# Substitutions in a nanobody directed at CyaY

The surface covered by the binder lay mostly on the β-sheet of CyaY, an iron-sulfur cluster assembly protein from Burkholderiales. It comprised several strands and a short loop, with hydrophobic side chains exposed among polar ones. The binder was a nanobody (VHH). All structures were predicted and all binding outcomes were computed from their interfaces, so neither was measured.

Target sequence: MTDLEFLNLAELLLRHVEASCDRFNDETDADIDAQRAGGMVTLSFANGSQIVLNQQKPLHEMWLAAKSGGYHFKWQEGAWTDTKGQGEMLQILSREASAQSGLSLAF

Starting binder sequence: EVQLAESGGGLVEPGGSLRLSCAASGRTDNIFIMGWGRQAPGKQRELVATINIVGKTKYVDSVKGRFTISRDNAKNTVYLQMNSLKPEDTAVYYCNAKTFDEDYGILDSWGQGTQVTVSS

Here is the predicted structure of the unmutated complex.
Amino acid sequence: MTDLEFLNLAELLLRHVEASCDRFNDETDADIDAQRAGGMVTLSFANGSQIVLNQQKPLHEMWLAAKSGGYHFKWQEGAWTDTKGQGEMLQILSREASAQSGLSLAF
Amino acid sequence: EVQLAESGGGLVEPGGSLRLSCAASGRTDNIFIMGWGRQAPGKQRELVATINIVGKTKYVDSVKGRFTISRDNAKNTVYLQMNSLKPEDTAVYYCNAKTFDEDYGILDSWGQGTQVTVSS
Repeated sequence: MTDLEFLNLAELLLRHVEASCDRFNDETDADIDAQRAGGMVTLSFANGSQIVLNQQKPLHEMWLAAKSGGYHFKWQEGAWTDTKGQGEMLQILSREASAQSGLSLAF
Repeated sequence: EVQLAESGGGLVEPGGSLRLSCAASGRTDNIFIMGWGRQAPGKQRELVATINIVGKTKYVDSVKGRFTISRDNAKNTVYLQMNSLKPEDTAVYYCNAKTFDEDYGILDSWGQGTQVTVSS
């Protein structure tokens, strides 16, 4: 995987996350503040908690930090897969955001 | 492993001003929010002002228009300018950094605190 291929896939993921938060805010009372800074998106929830998604370009990884812990993902077989086998990135993000919002959210 | 060092506290009269400083050292590349919290006697600590890595600020209502958080990127330092101080602002003020960590996720780091006393 080249740096450009990684950055393109990472950009698609981060845009999808931002769009999903806009949809949740339109359709539910989630009130998620999504803030983009380059290769990082910070999600802030009404209860004062955060989730951080961040590019790790030297590793070609996407990192997710949440109240439950830190997760690393590599692009494998058409998905962002946790390097420790804990599942797919959007599934983990959906679980974490649902826990922090108190709603059922699917990214 | 971020280290936070506060300074600038003291005794001031009502209506006075103070400027708090917080220097961050150690590992600082994983800081995504810095801020100031305060703890008055008999109360829980509350965040009163925050600033993120792009300079967006947030304040609690009780300090809006009186307190200003800012950042000096060259010195890795955040400031809290406190104007029009009131007796209810009396508290220990703590610098805060929110970091993302590979294993533990989101962590809060706090400094040792600096006393602010607003009294005649």

Residues were numbered sequentially along each chain, without an antibody numbering scheme. In the starting model, binder Phe32 in CDR1 rested against target Thr42, Gln50 and Val52. In CDR2, Ile53 met target Ala37 and Met40, Val54 met Ala37, and Lys56 and Lys58 formed salt bridges with target Asp33. CDR3 reached across target Met40, Gln50, Val52, Asn54, Trp63 and Ala65, and made backbone hydrogen bonds with Ala66 and Gly70.

Each variant was made from, and compared with, the best design at that point, termed the reference.

## G105T

Under G105T, the interface was predicted to become far weaker. Binder Gly105 in CDR3 had lightly touched target Ala65, Ala66, Gly69 and Gly70, whereas the threonine variant could not be placed reliably. Glycine has no side chain and may have allowed a close approach to the target backbone that threonine obstructed. The starting design remained the reference.

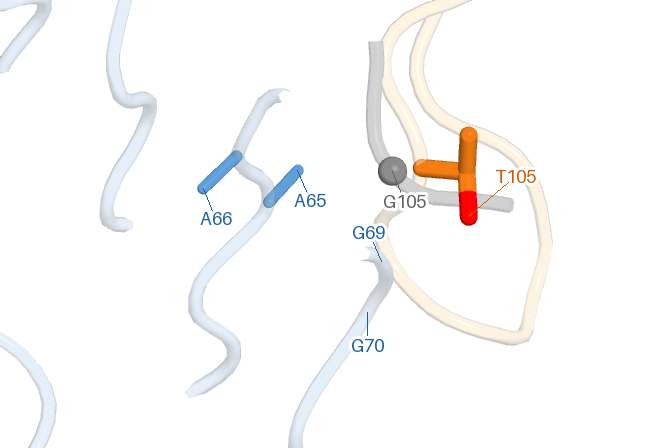
G105T overlaid on the reference pose, with the old residue in gray, the new side chain in orange, and target Ala65, Ala66, Gly69 and Gly70 in blue. Only one of the repeated predictions is pictured each time, with dashes for its possible hydrogen bonds; the description keeps to bonds found in a majority of the models.

## F32G+F100V+Y104F

This combination was a large predicted regression from the reference and was discarded. Binder Phe32 and Phe100 had shared target Val52, with Phe100 also covering Met40 and Asn54, while binder Tyr104 made only marginal contact. No dependable binding arrangement emerged. Removing two rings from the sheet could have been costly, but the substitutions were not separated.

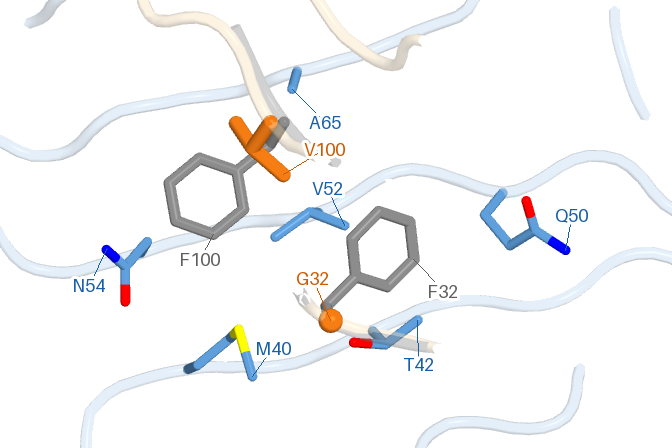
F100V and F32G overlaid on the reference pose, with target Met40, Thr42, Gln50, Val52, Asn54 and Ala65.

## M34N+T99V+D101S

These substitutions strongly disfavored predicted binding and were not retained. Binder Met34 and Thr99 had no consistent target contact, and Asp101 only grazed target Gly70, yet the variant's placement became uncertain. The contacts did not explain the loss, which might have arisen within the nanobody's own fold.

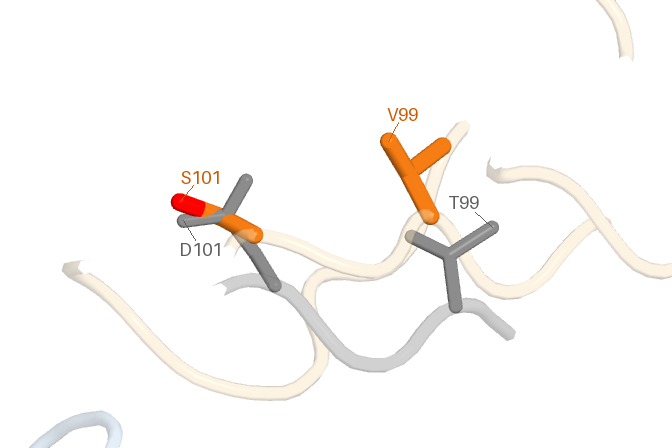
D101S and T99V overlaid on the reference pose, with no target residue near enough to draw.

## D101Q+Y104E+G105V

This variant's affinity was estimated to be far lower than that of the reference, which was kept. All three CDR3 positions had skimmed target Gly70, and no reliable complex was obtained after the change. A branched side chain again replaced binder Gly105, consistent with crowding, although the other two substitutions could also have contributed.

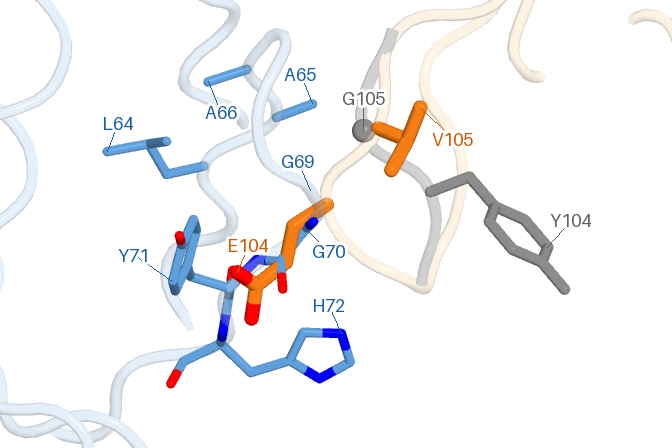
Y104E and G105V overlaid on the reference pose, with target Leu64, Ala65, Ala66, Gly69, Gly70, Tyr71 and His72.

## D101N+G105Y+I106Q

With these substitutions, the modelled interface became far weaker, and the variant was dropped. Binder Ile106 had lain against target Val52, Ala65 and Ala66, sharing a backbone hydrogen bond with Ala66, while binder Asp101 and Gly105 made only light contact. The new contacts could not be assigned. A polar glutamine on this nonpolar patch and a ring in place of glycine were both plausible liabilities.

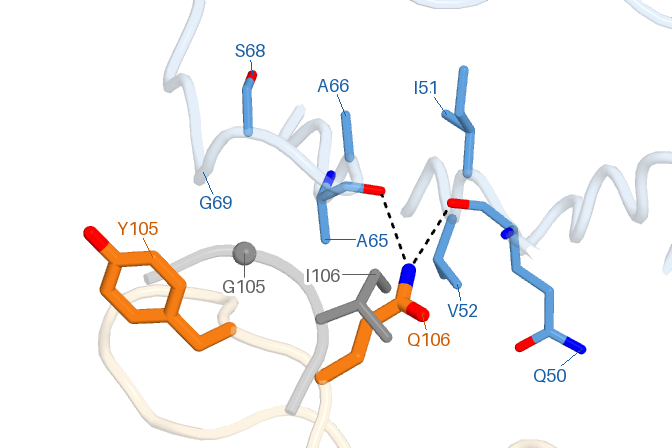
I106Q and G105Y with target Gln50, Ile51, Val52, Ala65, Ala66, Ser68 and Gly69.

## G105L

G105L alone was a large computed regression and left the reference unchanged. The glycine's light contacts gave way to an uncertain placement of the binder. Because polar threonine and nonpolar leucine fared alike, binder position 105 probably depended on the small size or backbone freedom of glycine.

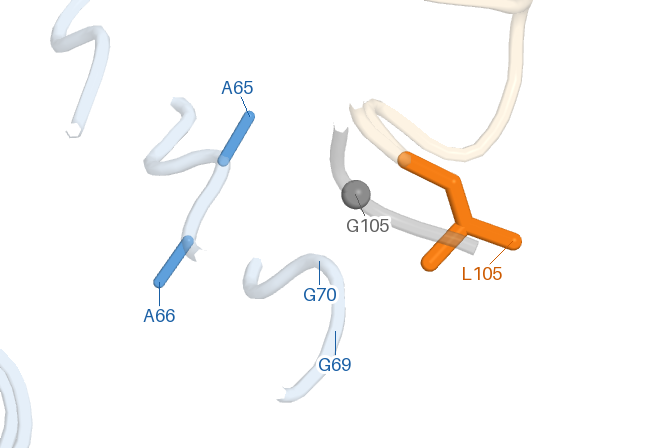
G105L with target Ala65, Ala66, Gly69 and Gly70.

## F32R+I53V+K58H

This set in CDR1 and CDR2 strongly disfavored modelled binding and was rejected. It introduced a charge where binder Phe32 had covered target Val52, shortened the side chain facing target Ala37 and Met40, and removed a lysine paired with target Asp33. The variant had no well-defined bound position, and any of these changes might have been responsible.

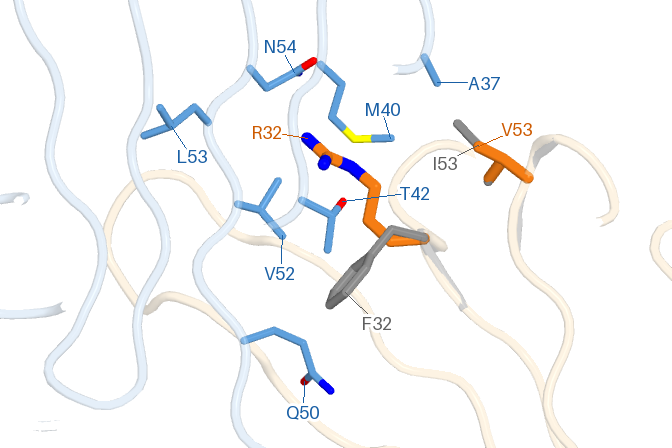
F32R and I53V overlaid on the reference pose, with target Ala37, Met40, Thr42, Gln50, Val52, Leu53 and Asn54.

## F100A

The F100A variant's affinity was estimated to be higher than that of the reference. Binder Phe100 had contacted target Met40, Val52 and Asn54, whereas alanine kept only Val52. Elsewhere, binder Val54 gained contact with target Gln35, Lys58 lost its salt bridge to target Asp33, and Lys98 lost contact with target Gln50.

These mostly lost contacts did not account for the gain. Removing the ring may have let CDR3 settle more comfortably on the sheet. F100A was carried forward as the new reference.

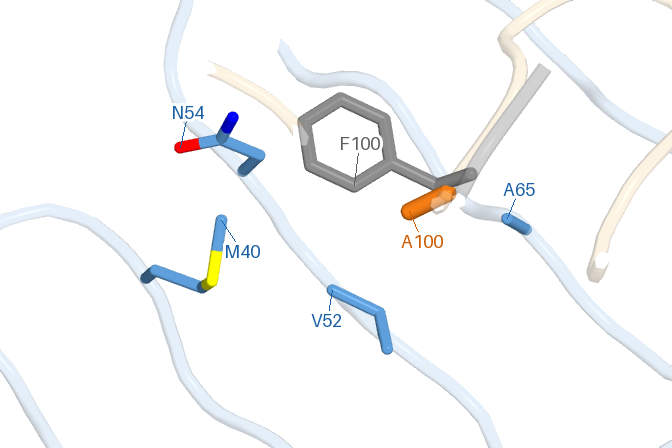
F100A with target Met40, Val52, Asn54 and Ala65.

## N30D+F32Y+I53E

Under these substitutions, the interface was predicted to weaken, and they were not kept. Binder Tyr32 preserved the phenylalanine's contacts, added target Met40 and hydrogen-bonded to Gln50. Binder Asp30, however, lost a faint contact with target Met40, and Glu53 kept Met40 but lost Ala37. Binder Val54 shifted from target Gln35 to Ala37, and the Lys58 salt bridge returned. The cost of a carboxylate against a nonpolar patch may have outweighed the additions, though I53E was not tested alone.

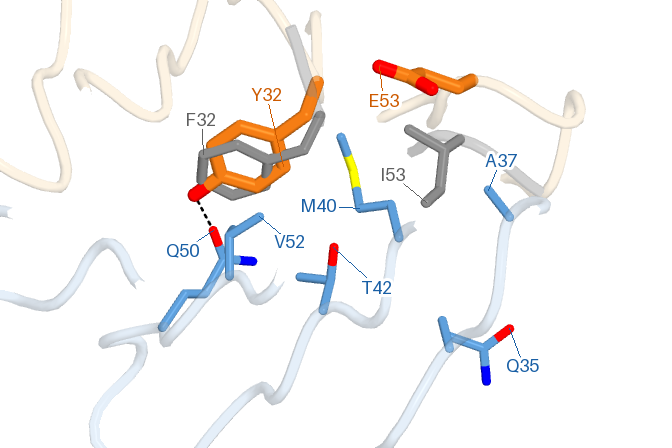
F32Y and I53E with target Gln35, Ala37, Met40, Thr42, Gln50 and Val52.

## E102Y

E102Y was a predicted improvement on the reference. In the F100A background, binder Glu102 had contacted target Trp63 and His72, with hydrogen bonds involving backbone atoms to Tyr71 and His72. Tyrosine kept the His72 bond, lost the Tyr71 bond, and spread over target Val52, Asn54, Trp63, Leu64 and Ala65. An aromatic ring probably suited this largely hydrophobic surface better than a carboxylate.

Elsewhere, binder Lys58 regained target Asp33, Lys56 met target Gln35, and Val54 moved from Gln35 to Ala37, while binder Asp103 lost its backbone bond to target Gly70. The reference became F100A+E102Y.

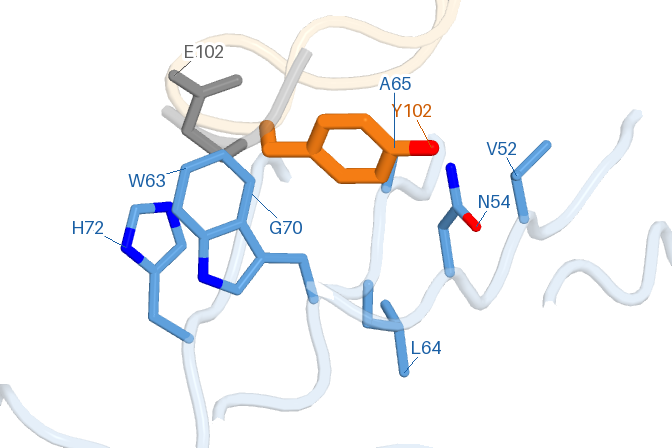
E102Y with target Val52, Asn54, Trp63, Leu64, Ala65, Gly70 and His72.

## I33G+N52R+I106K

These substitutions, one in each CDR, strongly disfavored predicted binding and were discarded. Binder Ile33 and Asn52 had only brushed target Gln50 and Gln35, respectively, whereas Ile106 had covered target Val52, Ala65 and Ala66. The variant could not be positioned with confidence. Lysine was plausibly a poor match for that nonpolar patch, although the glycine or arginine could also have disturbed their loops.

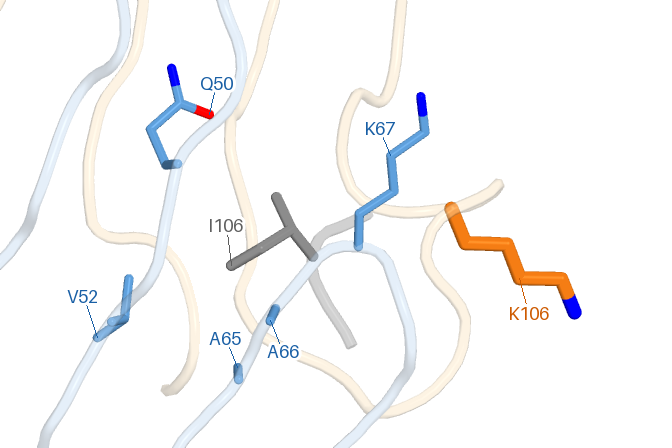
I106K overlaid on the reference pose, with target Gln50, Val52, Ala65, Ala66 and Lys67.

## V54F

The affinity of V54F was estimated to be lower than that of the reference, so valine was retained. Binder Val54 had contacted only target Ala37. Phenylalanine also reached Gln35 and Arg36, and binder Asn52 gained a hydrogen bond to Gln35. However, binder Phe32, Ile53 and Lys56 lost contact with target Thr42, Ala37 and Gln35, respectively. The ring appeared to gain its footing at its neighbors' expense.

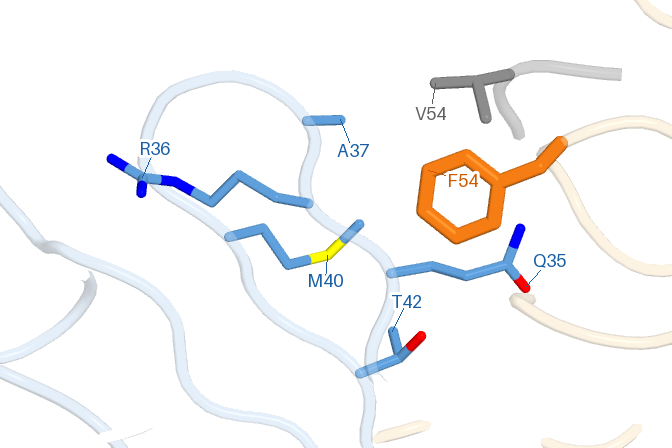
V54F with target Gln35, Arg36, Ala37, Met40 and Thr42.

## Y104M

Under Y104M, the predicted interface became neither stronger nor weaker. Both tyrosine and methionine made only glancing contact with target Gly69 and Gly70, suggesting that this CDR3 ring contributed little. Binder Asp103 recovered its backbone bond to target Gly70 without a net benefit, and the reference kept Tyr104.

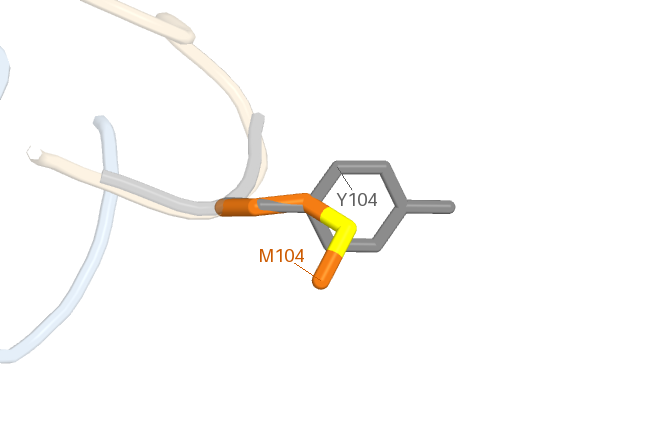
Y104M, with no target residue near enough to draw.

## T99I+D103T+I106V

This CDR3 combination was a computed improvement on the reference. Binder Asp103 had loosely approached target Gly69, Gly70, His72 and Lys84, whereas Thr103 formed a backbone-to-backbone hydrogen bond with Gly70. Binder Val106 gave up target Val52 but preserved the Ala65 and Ala66 contacts and the backbone bond to Ala66. Position 99 had no persistent target contact before or after.

The loop may have aligned better with the target backbone, but no single substitution could be credited. All three were carried forward.

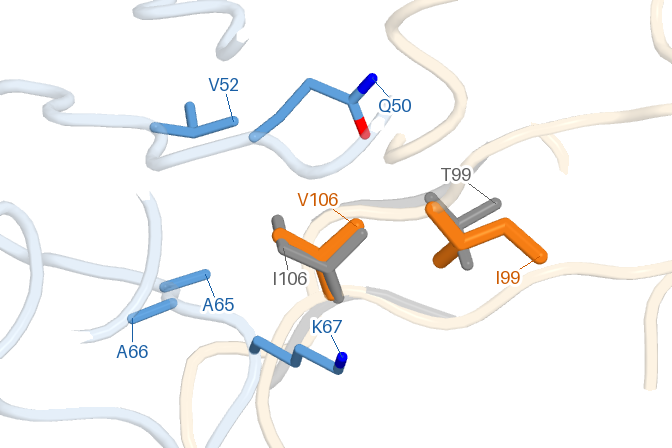
I106V and T99I with target Gln50, Val52, Ala65, Ala66 and Lys67.

## K98L+Y102R+G105L

These CDR3 substitutions strongly disfavored computed binding and were not adopted. In the reference, binder Lys98 again lay against target Gln50, and Tyr102 covered target Asn54, Trp63, Leu64 and Ala65. The variant yielded no trustworthy arrangement. G105L had been highly damaging alone and may have sufficed here, leaving the effects of the other two unresolved.

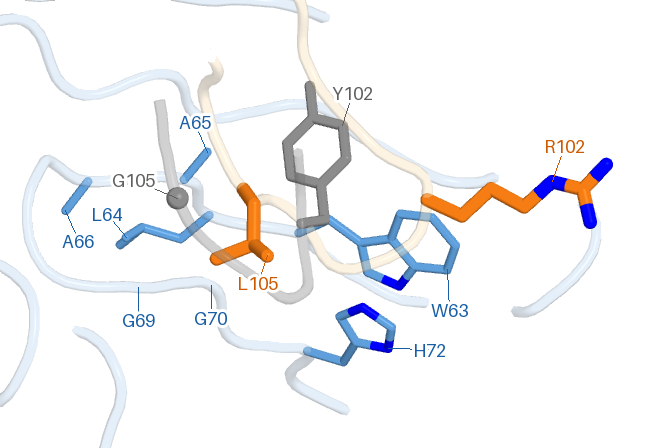
Y102R and G105L overlaid on the reference pose, with target Trp63, Leu64, Ala65, Ala66, Gly69, Gly70 and His72.

## A100V

The A100V variant's affinity was estimated to be far lower than that of the reference, and alanine was kept. Both side chains contacted target Val52, and binder Ile33 gained contact with target Gln50, so the contacts left the loss unexplained. Since the starting design had accommodated phenylalanine here, size alone seemed an insufficient reason. Valine's branching next to the backbone may have fitted poorly, particularly with binder Tyr102 now nearby.

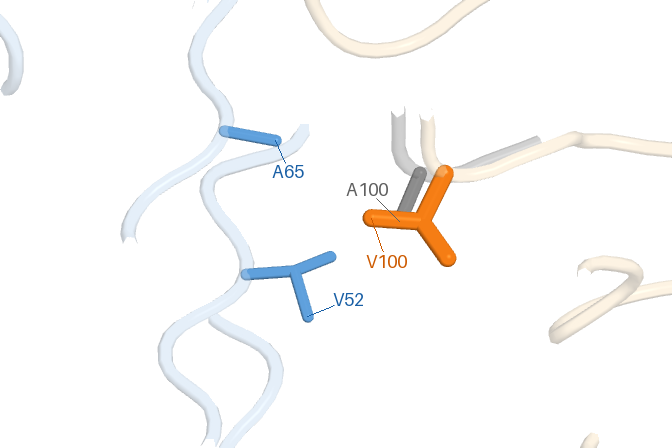
A100V with target Val52 and Ala65.

## Y102W

Under Y102W, the interface was predicted to become weaker, and tyrosine was retained. Binder Trp102 kept the contacts with target Asn54, Trp63, Leu64 and Ala65 and the hydrogen bond to His72, and added Val52. No lost contact explained the result, although the larger indole may have fitted the same space less well.

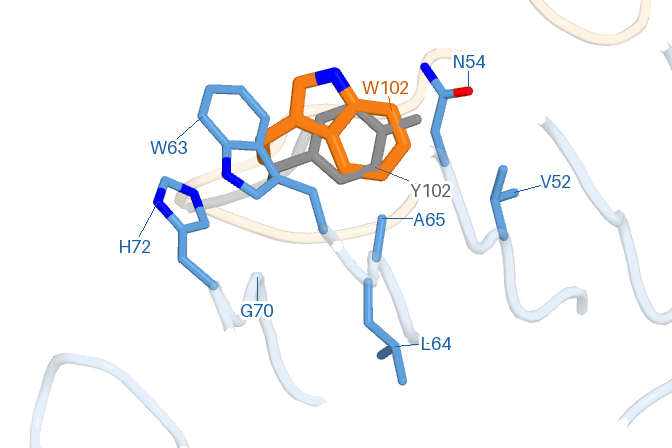
Y102W with target Val52, Asn54, Trp63, Leu64, Ala65, Gly70 and His72.

## T99I+F100A+E102Y+D103T+I106V

The best design overall carried these five CDR3 substitutions. Its predicted binding was far better than that of the starting design, and its interface was modelled with moderate confidence.

Final binder sequence: EVQLAESGGGLVEPGGSLRLSCAASGRTDNIFIMGWGRQAPGKQRELVATINIVGKTKYVDSVKGRFTISRDNAKNTVYLQMNSLKPEDTAVYYCNAKIADYTYGVLDSWGQGTQVTVSS

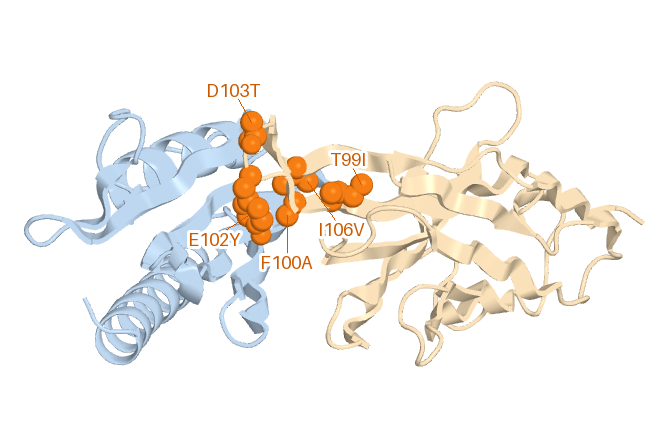
The final complex, with the target in pale blue, the binder in pale orange, and side chains that differ from the start as orange spheres.

The predictions favored a binder that covered the hydrophobic part of the CyaY sheet with two aromatic residues: Phe32 over target Thr42, Gln50 and Val52, and Tyr102 over target Asn54, Trp63, Leu64 and Ala65. Alanine was preferred at binder position 100 and glycine at 105, while 104 accepted either tyrosine or methionine. Binder Thr103 and Val106, favored as a set with Ile99, held CDR3 to target Gly70 and Ala66 through backbone hydrogen bonds, and Lys98 lay against target Gln50. In CDR2, the favored design kept aliphatic Ile53 and Val54 beside target Ala37, with Lys56 and Lys58 paired to target Asp33.

The predictions argued most directly against threonine or leucine at binder position 105 and valine at 100, and less strongly against phenylalanine at 54 and tryptophan at 102. Charged or polar replacements at 32, 53 and 106 also appeared unfavorable, though they were seen only in combinations. On this surface, side chains that fitted the available space were generally favored over larger ones that touched more of the target.